# Designing a nanobody against acylphosphatase

The target is acylphosphatase from a Planctomycetaceae bacterium.

Target sequence: MTNSKKAMNVIRNRVIFTGRVQGVGFRYATNMQARSYRVGGYVRNLQDGTVELVIEGEREEVAWFIASVQERMTGVIKETNKTIEVASGEFAEFSVLY

Starting nanobody, numbered sequentially along the chain: EVQLVESGGGLVQAGGSLRLFCAASGFIPSTLESAWLRQAPGKRREWVALIGPLGTTYYADSVKDRFTISRDNAKNTVSLQMNSLKPEDTAIYFCARRLPGGGTLWGQGTQVTVSS

Co-folded model of the target and the binder:
Amino acid sequence: MTNSKKAMNVIRNRVIFTGRVQGVGFRYATNMQARSYRVGGYVRNLQDGTVELVIEGEREEVAWFIASVQERMTGVIKETNKTIEVASGEFAEFSVLY
Amino acid sequence: EVQLVESGGGLVQAGGSLRLFCAASGFIPSTLESAWLRQAPGKRREWVALIGPLGTTYYADSVKDRFTISRDNAKNTVSLQMNSLKPEDTAIYFCARRLPGGGTLWGQGTQVTVSS
Repeated sequence: MTNSKKAMNVIRNRVIFTGRVQGVGFRYATNMQARSYRVGGYVRNLQDGTVELVIEGEREEVAWFIASVQERMTGVIKETNKTIEVASGEFAEFSVLY
Repeated sequence: EVQLVESGGGLVQAGGSLRLFCAASGFIPSTLESAWLRQAPGKRREWVALIGPLGTTYYADSVKDRFTISRDNAKNTVSLQMNSLKPEDTAIYFCARRLPGGGTLWGQGTQVTVSS
């Protein structure tokens, strides 16, 4: 396997948002914002009341995207937990998962 | 060709204030997403404040209510007002602007040193 190993700046971040984050249009807003960034991945609600964002892309693009989500949703987010993971290259686009 | 240039850094006593400025030299839209980041000795660069195209702002918890990011579209500048400064705010401060289509335009950095 070749091209995924050549994408040295491609990273994956897993982000957990805690707060009043479900039932407030969070996933829809995040999905719409993703259209302006060169990222793949997904956003979904978790059963514990949090929102999970998994995002792959170039390091700076992923950082800008996460910052923009935090900016837009600043009124409902109490805590953001970010974990860096090895990118798989599996995401062709960004989507909402249910 | 197009550059961001920071100014306003310096030495200040704890409790004091500084205002940083970030001016664009050259032709780049003033409403692009813009941010201030900082890097303290031995630490990774961290996000401090962000201002979006519509003027909405975001701040790191460590600076919330003490720092204010603002934009002057006419002068194509982004500023960071820093109040109630603490020694832990000592860092090189960088402005950044997200380019259309991806990529980041960085400034050279300006040193802020807060002494006790």

All structures and binding effects here are model predictions, and experiments might show something different.

## The CDR3 loop

Problem: The starting nanobody is the first template, meaning the best design so far. Its T104 hydrogen-bonds to target E60 and W64 and rests against W64. Does T104Y strengthen its predicted hold?

Solution: No, predicted binding gets weaker. The design cannot be placed reliably, so its contacts are unknown. Tyrosine may be too bulky for the space beside W64.

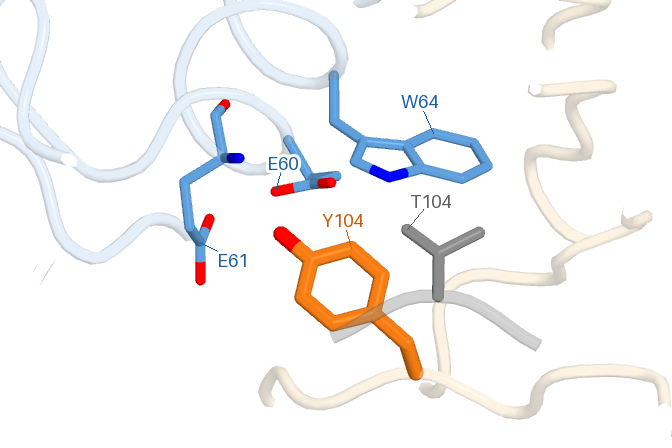
T104Y near target E60, E61 and W64, with the old side chain in gray, the new one in orange and target residues in blue. Only one of the repeated predictions is pictured each time, with dashes for its possible hydrogen bonds; the text follows the consensus of the predictions, so the two can differ.

Problem: Binder R97 only grazes target W64. Binder R98 forms a salt bridge with target E61, hydrogen-bonds to the S36 backbone and lies against Y37 and W64. If R97L and R98A were the only changes, would predicted binding remain the same?

Solution: No, it would fall sharply, and no dependable pose emerges. Losing R98's reach and polar groups is a plausible cause, but the two substitutions cannot be separated.

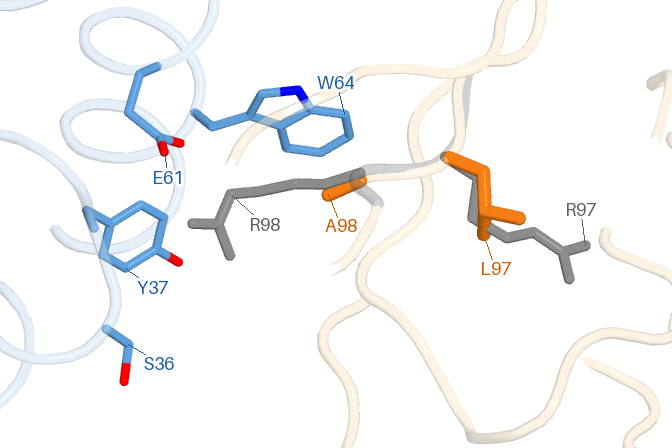
R97L and R98A, laid onto the earlier design's pose, with target S36, Y37, E61 and W64.

## Contacts from CDR1 and CDR2

Problem: Binder E33 hydrogen-bonds to target Y37 and touches both Y37 and W64. Is E33T worth pursuing for binding?

Solution: Not for binding, which is predicted to be about unchanged, so the template stays. T33 keeps only the W64 contact. Shedding a negative charge near an acidic surface may offset losing Y37.

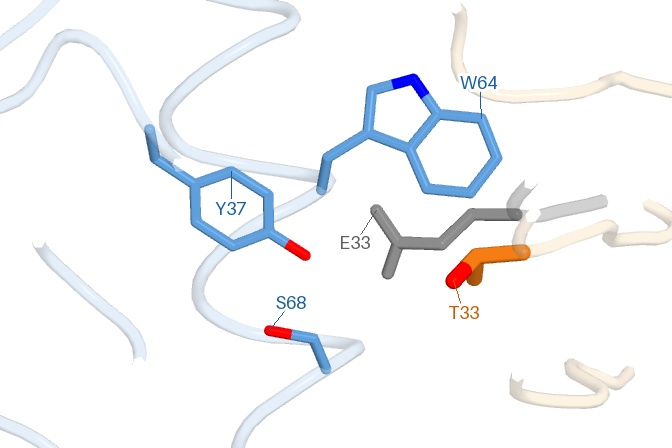
E33T with target Y37, W64 and S68.

Problem: Binder Y58 hydrogen-bonds to target Q70 and leans against Q70 and E71. Is Y58E expected to enhance or reduce affinity?

Solution: It is expected to reduce it, and the pose becomes uncertain. Glutamate removes a broad ring and would put a negative charge near target E71, either of which could hurt.

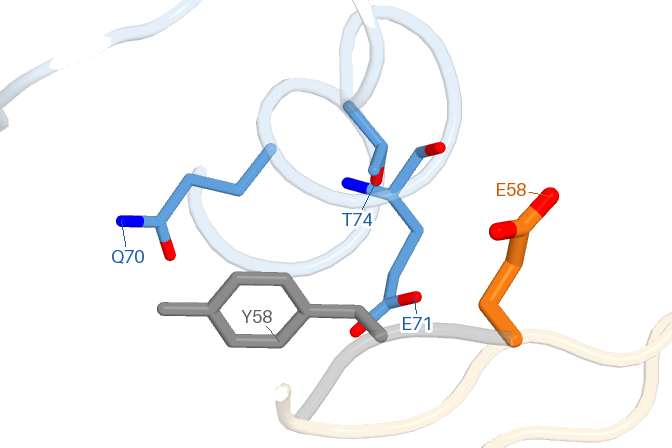
Y58E with target Q70, E71 and T74.

Problem: Binder E33 still contacts target Y37 and W64. Does E33Q strengthen the predicted hold?

Solution: Yes, greatly, and this design becomes the template. Q33 keeps those contacts and adds a hydrogen bond to the W64 backbone. Its amide probably helps by removing the charge and supplying a donor that glutamate lacks. Elsewhere, binder L54 engages target E71 and binder W47 meets target E60, while hydrogen bonds from binder Y58 to Q70 and from binder T104 and W106 to E60 disappear.

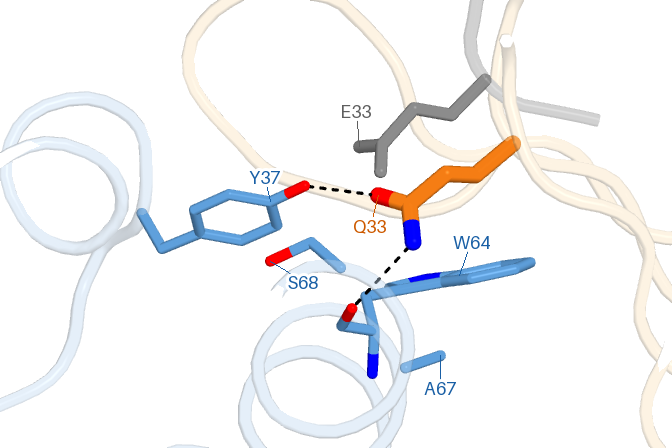
E33Q with target Y37, W64, A67 and S68.

Problem: The backbone of binder G55 hydrogen-bonds to target E71. If G55F were the only difference from the template, would predicted binding remain the same?

Solution: No, it would decrease. F55 merely brushes E71, the backbone bond is gone, and binder Q33 no longer rests against target Y37. This turn may need glycine's flexibility to point its backbone at E71.

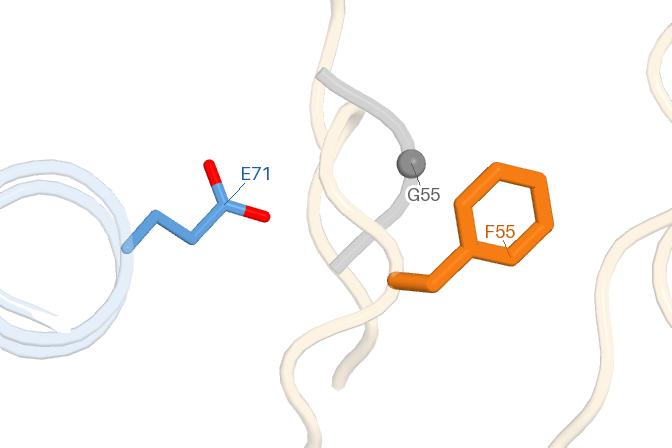
G55F beside target E71.

## Along CDR3 and the CDR2 turn

Problem: Binder G102 makes only glancing contact with target R38 and E61. Is G102R worth pursuing for binding?

Solution: Yes, it is predicted to bind better and becomes the template. R102 has no lasting target contact, so contacts do not explain the gain. Loop shape or long-range attraction to acidic residues could contribute.

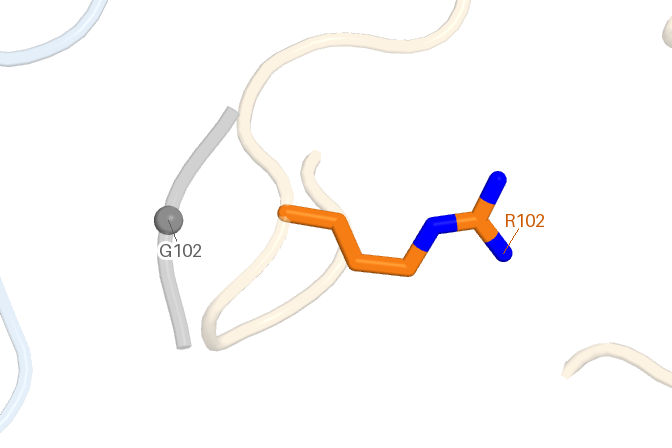
G102R, with the old binder laid onto the new pose and no target residue close enough to draw.

Problem: Binder L54 lies against target E71 and hydrogen-bonds to it through the backbone. Binder R98 contacts target S36, Y37, E61 and W64. Are L54H and R98F together expected to enhance or reduce affinity?

Solution: They are expected to reduce it, so neither is kept. H54 preserves leucine's contacts. F98 touches Y37, E61 and W64 but offers neither the S36 hydrogen bond nor the E61 salt bridge. Those losses are a likely cause, though histidine may share responsibility.

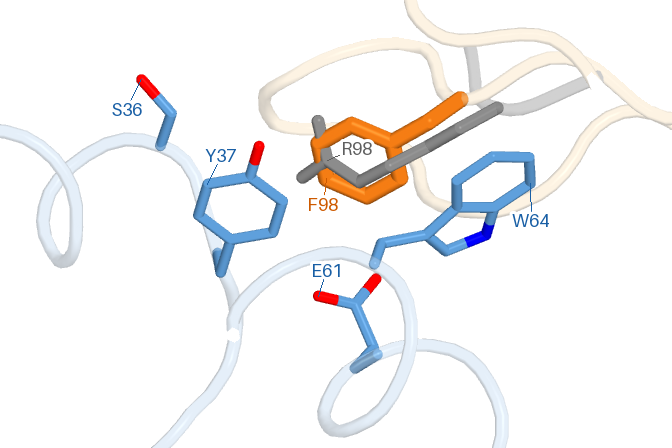
R98F with target S36, Y37, E61 and W64.

Problem: Binder L54 meets target E71 with both side chain and backbone. Does L54R strengthen the predicted hold?

Solution: No, predicted binding gets much weaker. Instead of pairing with E71, R54 sits near the positive target R72. Binder G55 also loses its E71 bond, although binder Y58 regains its bond to target Q70. Repulsion and a displaced turn probably combine.

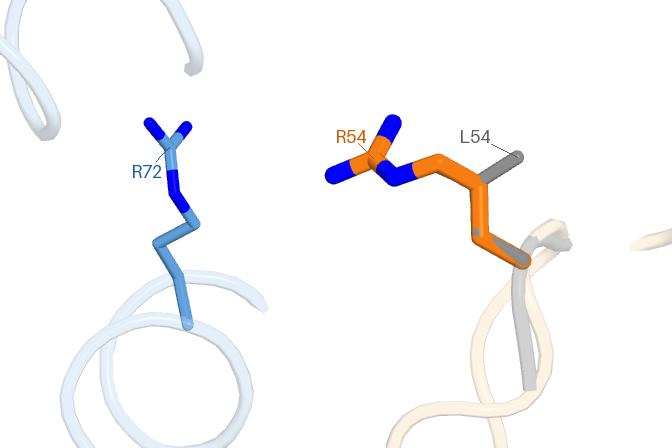
L54R near target R72, with the old binder laid onto the new pose.

Problem: If L54G, which removes the leucine lying against target E71, were the only change, would predicted binding remain the same?

Solution: No, it would drop steeply. G54 makes no consistent contact, binder G55 loses target E71, and binder W47 leaves target E60. New contacts from binder Y58 and T104 do not compensate. Since no charge is added here, leucine itself seems to help seat the turn.

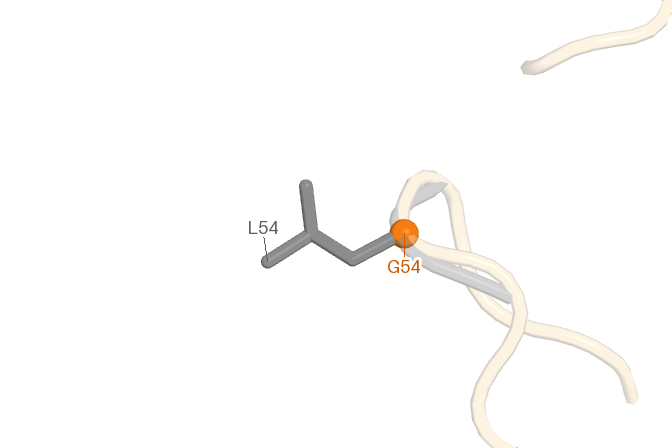
L54G, with the old binder laid onto the new pose and no target residue near enough to show.

## Facing the target's W64 to E71 helix

Problem: Binder Q33 hydrogen-bonds to target Y37 and the W64 backbone, and touches W64. Is Q33M worth pursuing for binding?

Solution: No, it is predicted to bind far worse. M33 nestles against target W64, A67 and S68 without glutamine's hydrogen bonds, and binder T56 loses a hydrogen bond to target E71. Binder R45 gains a salt bridge with target E60, but neither this nor the nonpolar contact appears to replace the amide.

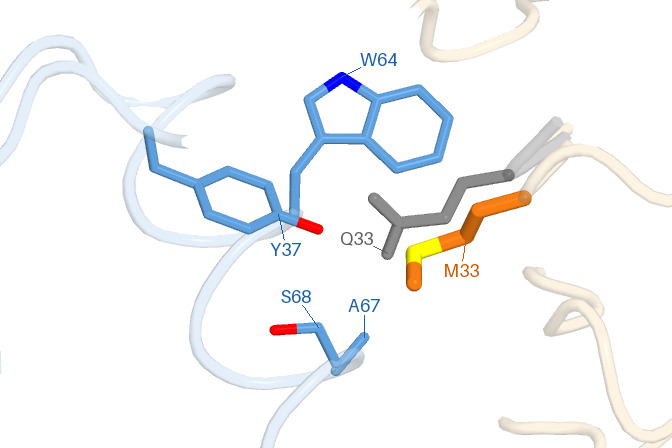
Q33M with target Y37, W64, A67 and S68.

Problem: Binder L54 and G55 both make backbone hydrogen bonds to target E71, which L54 also lies against. Are L54H and G55Y together expected to enhance or reduce affinity?

Solution: They are expected to reduce it greatly. H54 retains the contacts, but Y55 only skims E71 and binder T56 loses its hydrogen bonds there. Binder T104 regains its bond to target E60. The resemblance to G55F suggests that a ring at 55 disturbs the turn, though histidine's share is unknown.

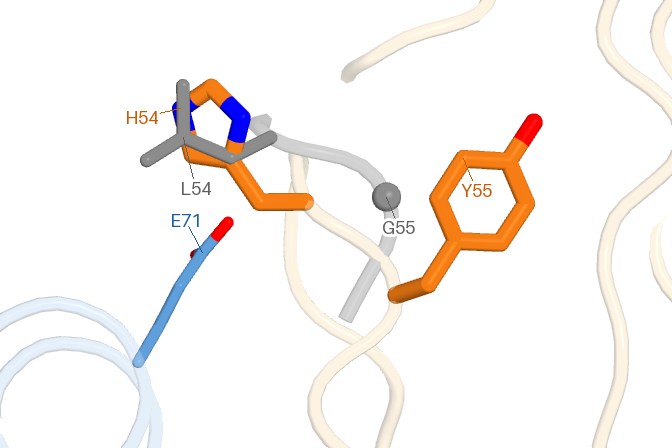
L54H and G55Y beside target E71.

Problem: Binder Q33 bonds to target Y37 and W64, while binder L50 rests on target W64 and A67. Do Q33L and L50F together strengthen the predicted hold?

Solution: No, predicted binding weakens. L33 touches target W64, A67, S68 and E71 without hydrogen bonding, F50 keeps only A67, and binder G55 loses its E71 bond. As with methionine, the missing amide is a plausible cause, although this pair alone cannot establish that.

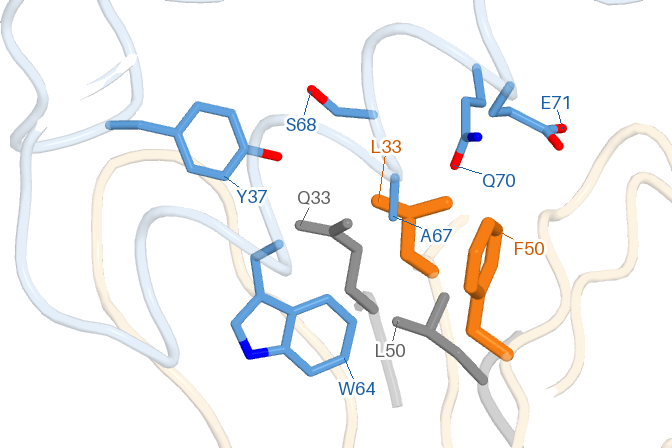
Q33L and L50F with target Y37, W64, A67, S68, Q70 and E71.

Problem: If L50F alone replaced the leucine resting on target W64 and A67, would predicted binding remain the same?

Solution: Yes, roughly, and the template stays. F50 touches the same residues, so either nonpolar side chain seems to fit. This points to Q33L, alone or in combination, as the trouble in the preceding design.

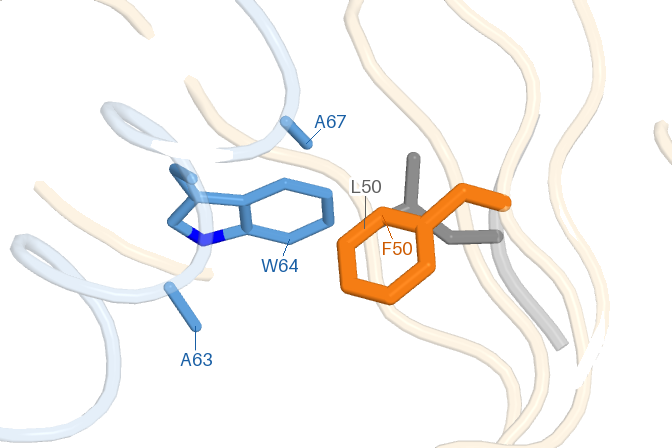
L50F with target A63, W64 and A67.

Problem: Binder Y58 touches target Q70 and hydrogen-bonds to the E71 backbone. Binder R98 bonds to target S36 and E61 and lies along Y37 and W64. Is the design with Y58F and R98Y worth pursuing for binding?

Solution: Yes, it is predicted to bind better and becomes the template. F58 sits against target A67 and Q70. Y98 lies against Y37, E61 and W64 and hydrogen-bonds to E61 and the S36 backbone, while binder G101 gains a backbone-to-backbone bond with S36. Tyrosine may suit this site by combining a ring with a hydroxyl that F98 lacked, but neither substitution can be credited alone.

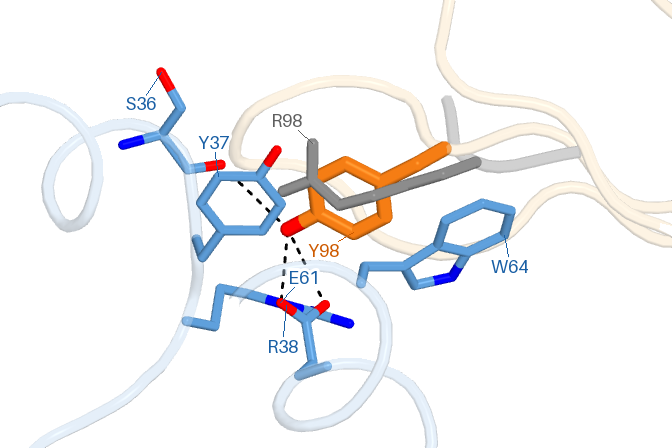
R98Y with target S36, Y37, R38, E61 and W64.

Problem: Binder F58 rests against target A67 and Q70. Is F58V expected to enhance or reduce affinity?

Solution: It is expected to reduce it sharply. V58 has no persistent target contact, and binder G101 loses its bond to target S36. Valine is probably too short to replace the ring.

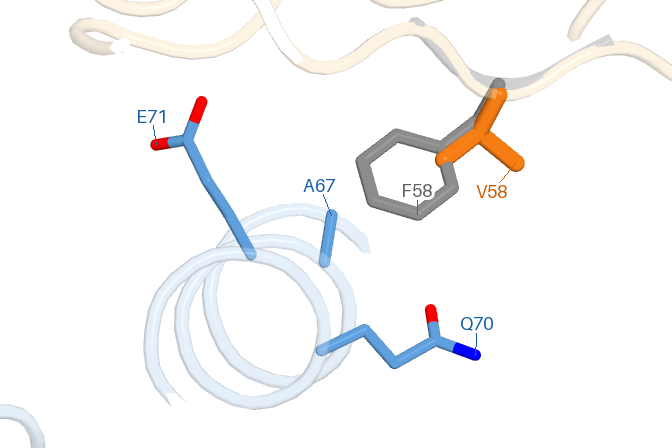
F58V with target A67, Q70 and E71.

## What the target wants from a binder

The best design carries E33Q, Y58F, R98Y and G102R. It has a confidently modelled interface and is predicted to bind far better than the start.

Final sequence: EVQLVESGGGLVQAGGSLRLFCAASGFIPSTLQSAWLRQAPGKRREWVALIGPLGTTFYADSVKDRFTISRDNAKNTVSLQMNSLKPEDTAIYFCARYLPGRGTLWGQGTQVTVSS

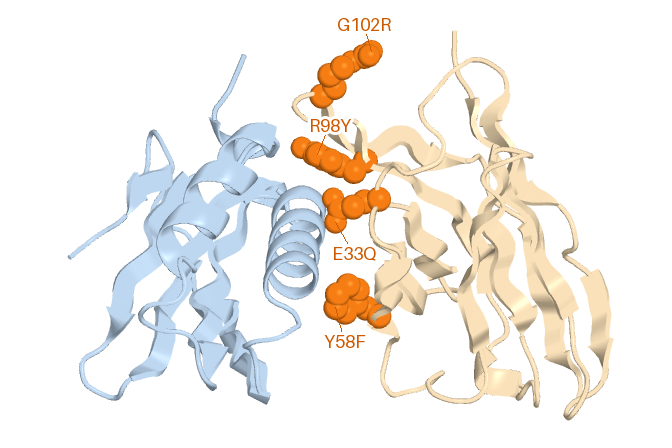
The whole final complex, with the target in pale blue, the binder in pale orange and side chains that differ from the start as orange spheres.

The predictions favor surrounding target W64, which binder Q33, A35, W47, L50, A96, Y98 and T104 all touch. Position 33 does best with a neutral amide that bonds to target Y37 and the W64 backbone. Position 98 appears to need a long side chain, such as tyrosine or arginine, that can bond to target S36 and E61. Position 50 accepts leucine or phenylalanine.

Around target E71, the predictions favor the binder's L54, G55 and T56 turn with its backbone hydrogen bonds intact, and an aromatic ring at 58 against target Q70. Arginine at binder position 102 is also favored, for reasons the contacts leave open.

The models argue against nonpolar replacements for Q33, arginine or glycine at 54, rings at 55, glutamate or valine at 58, and tyrosine at 104.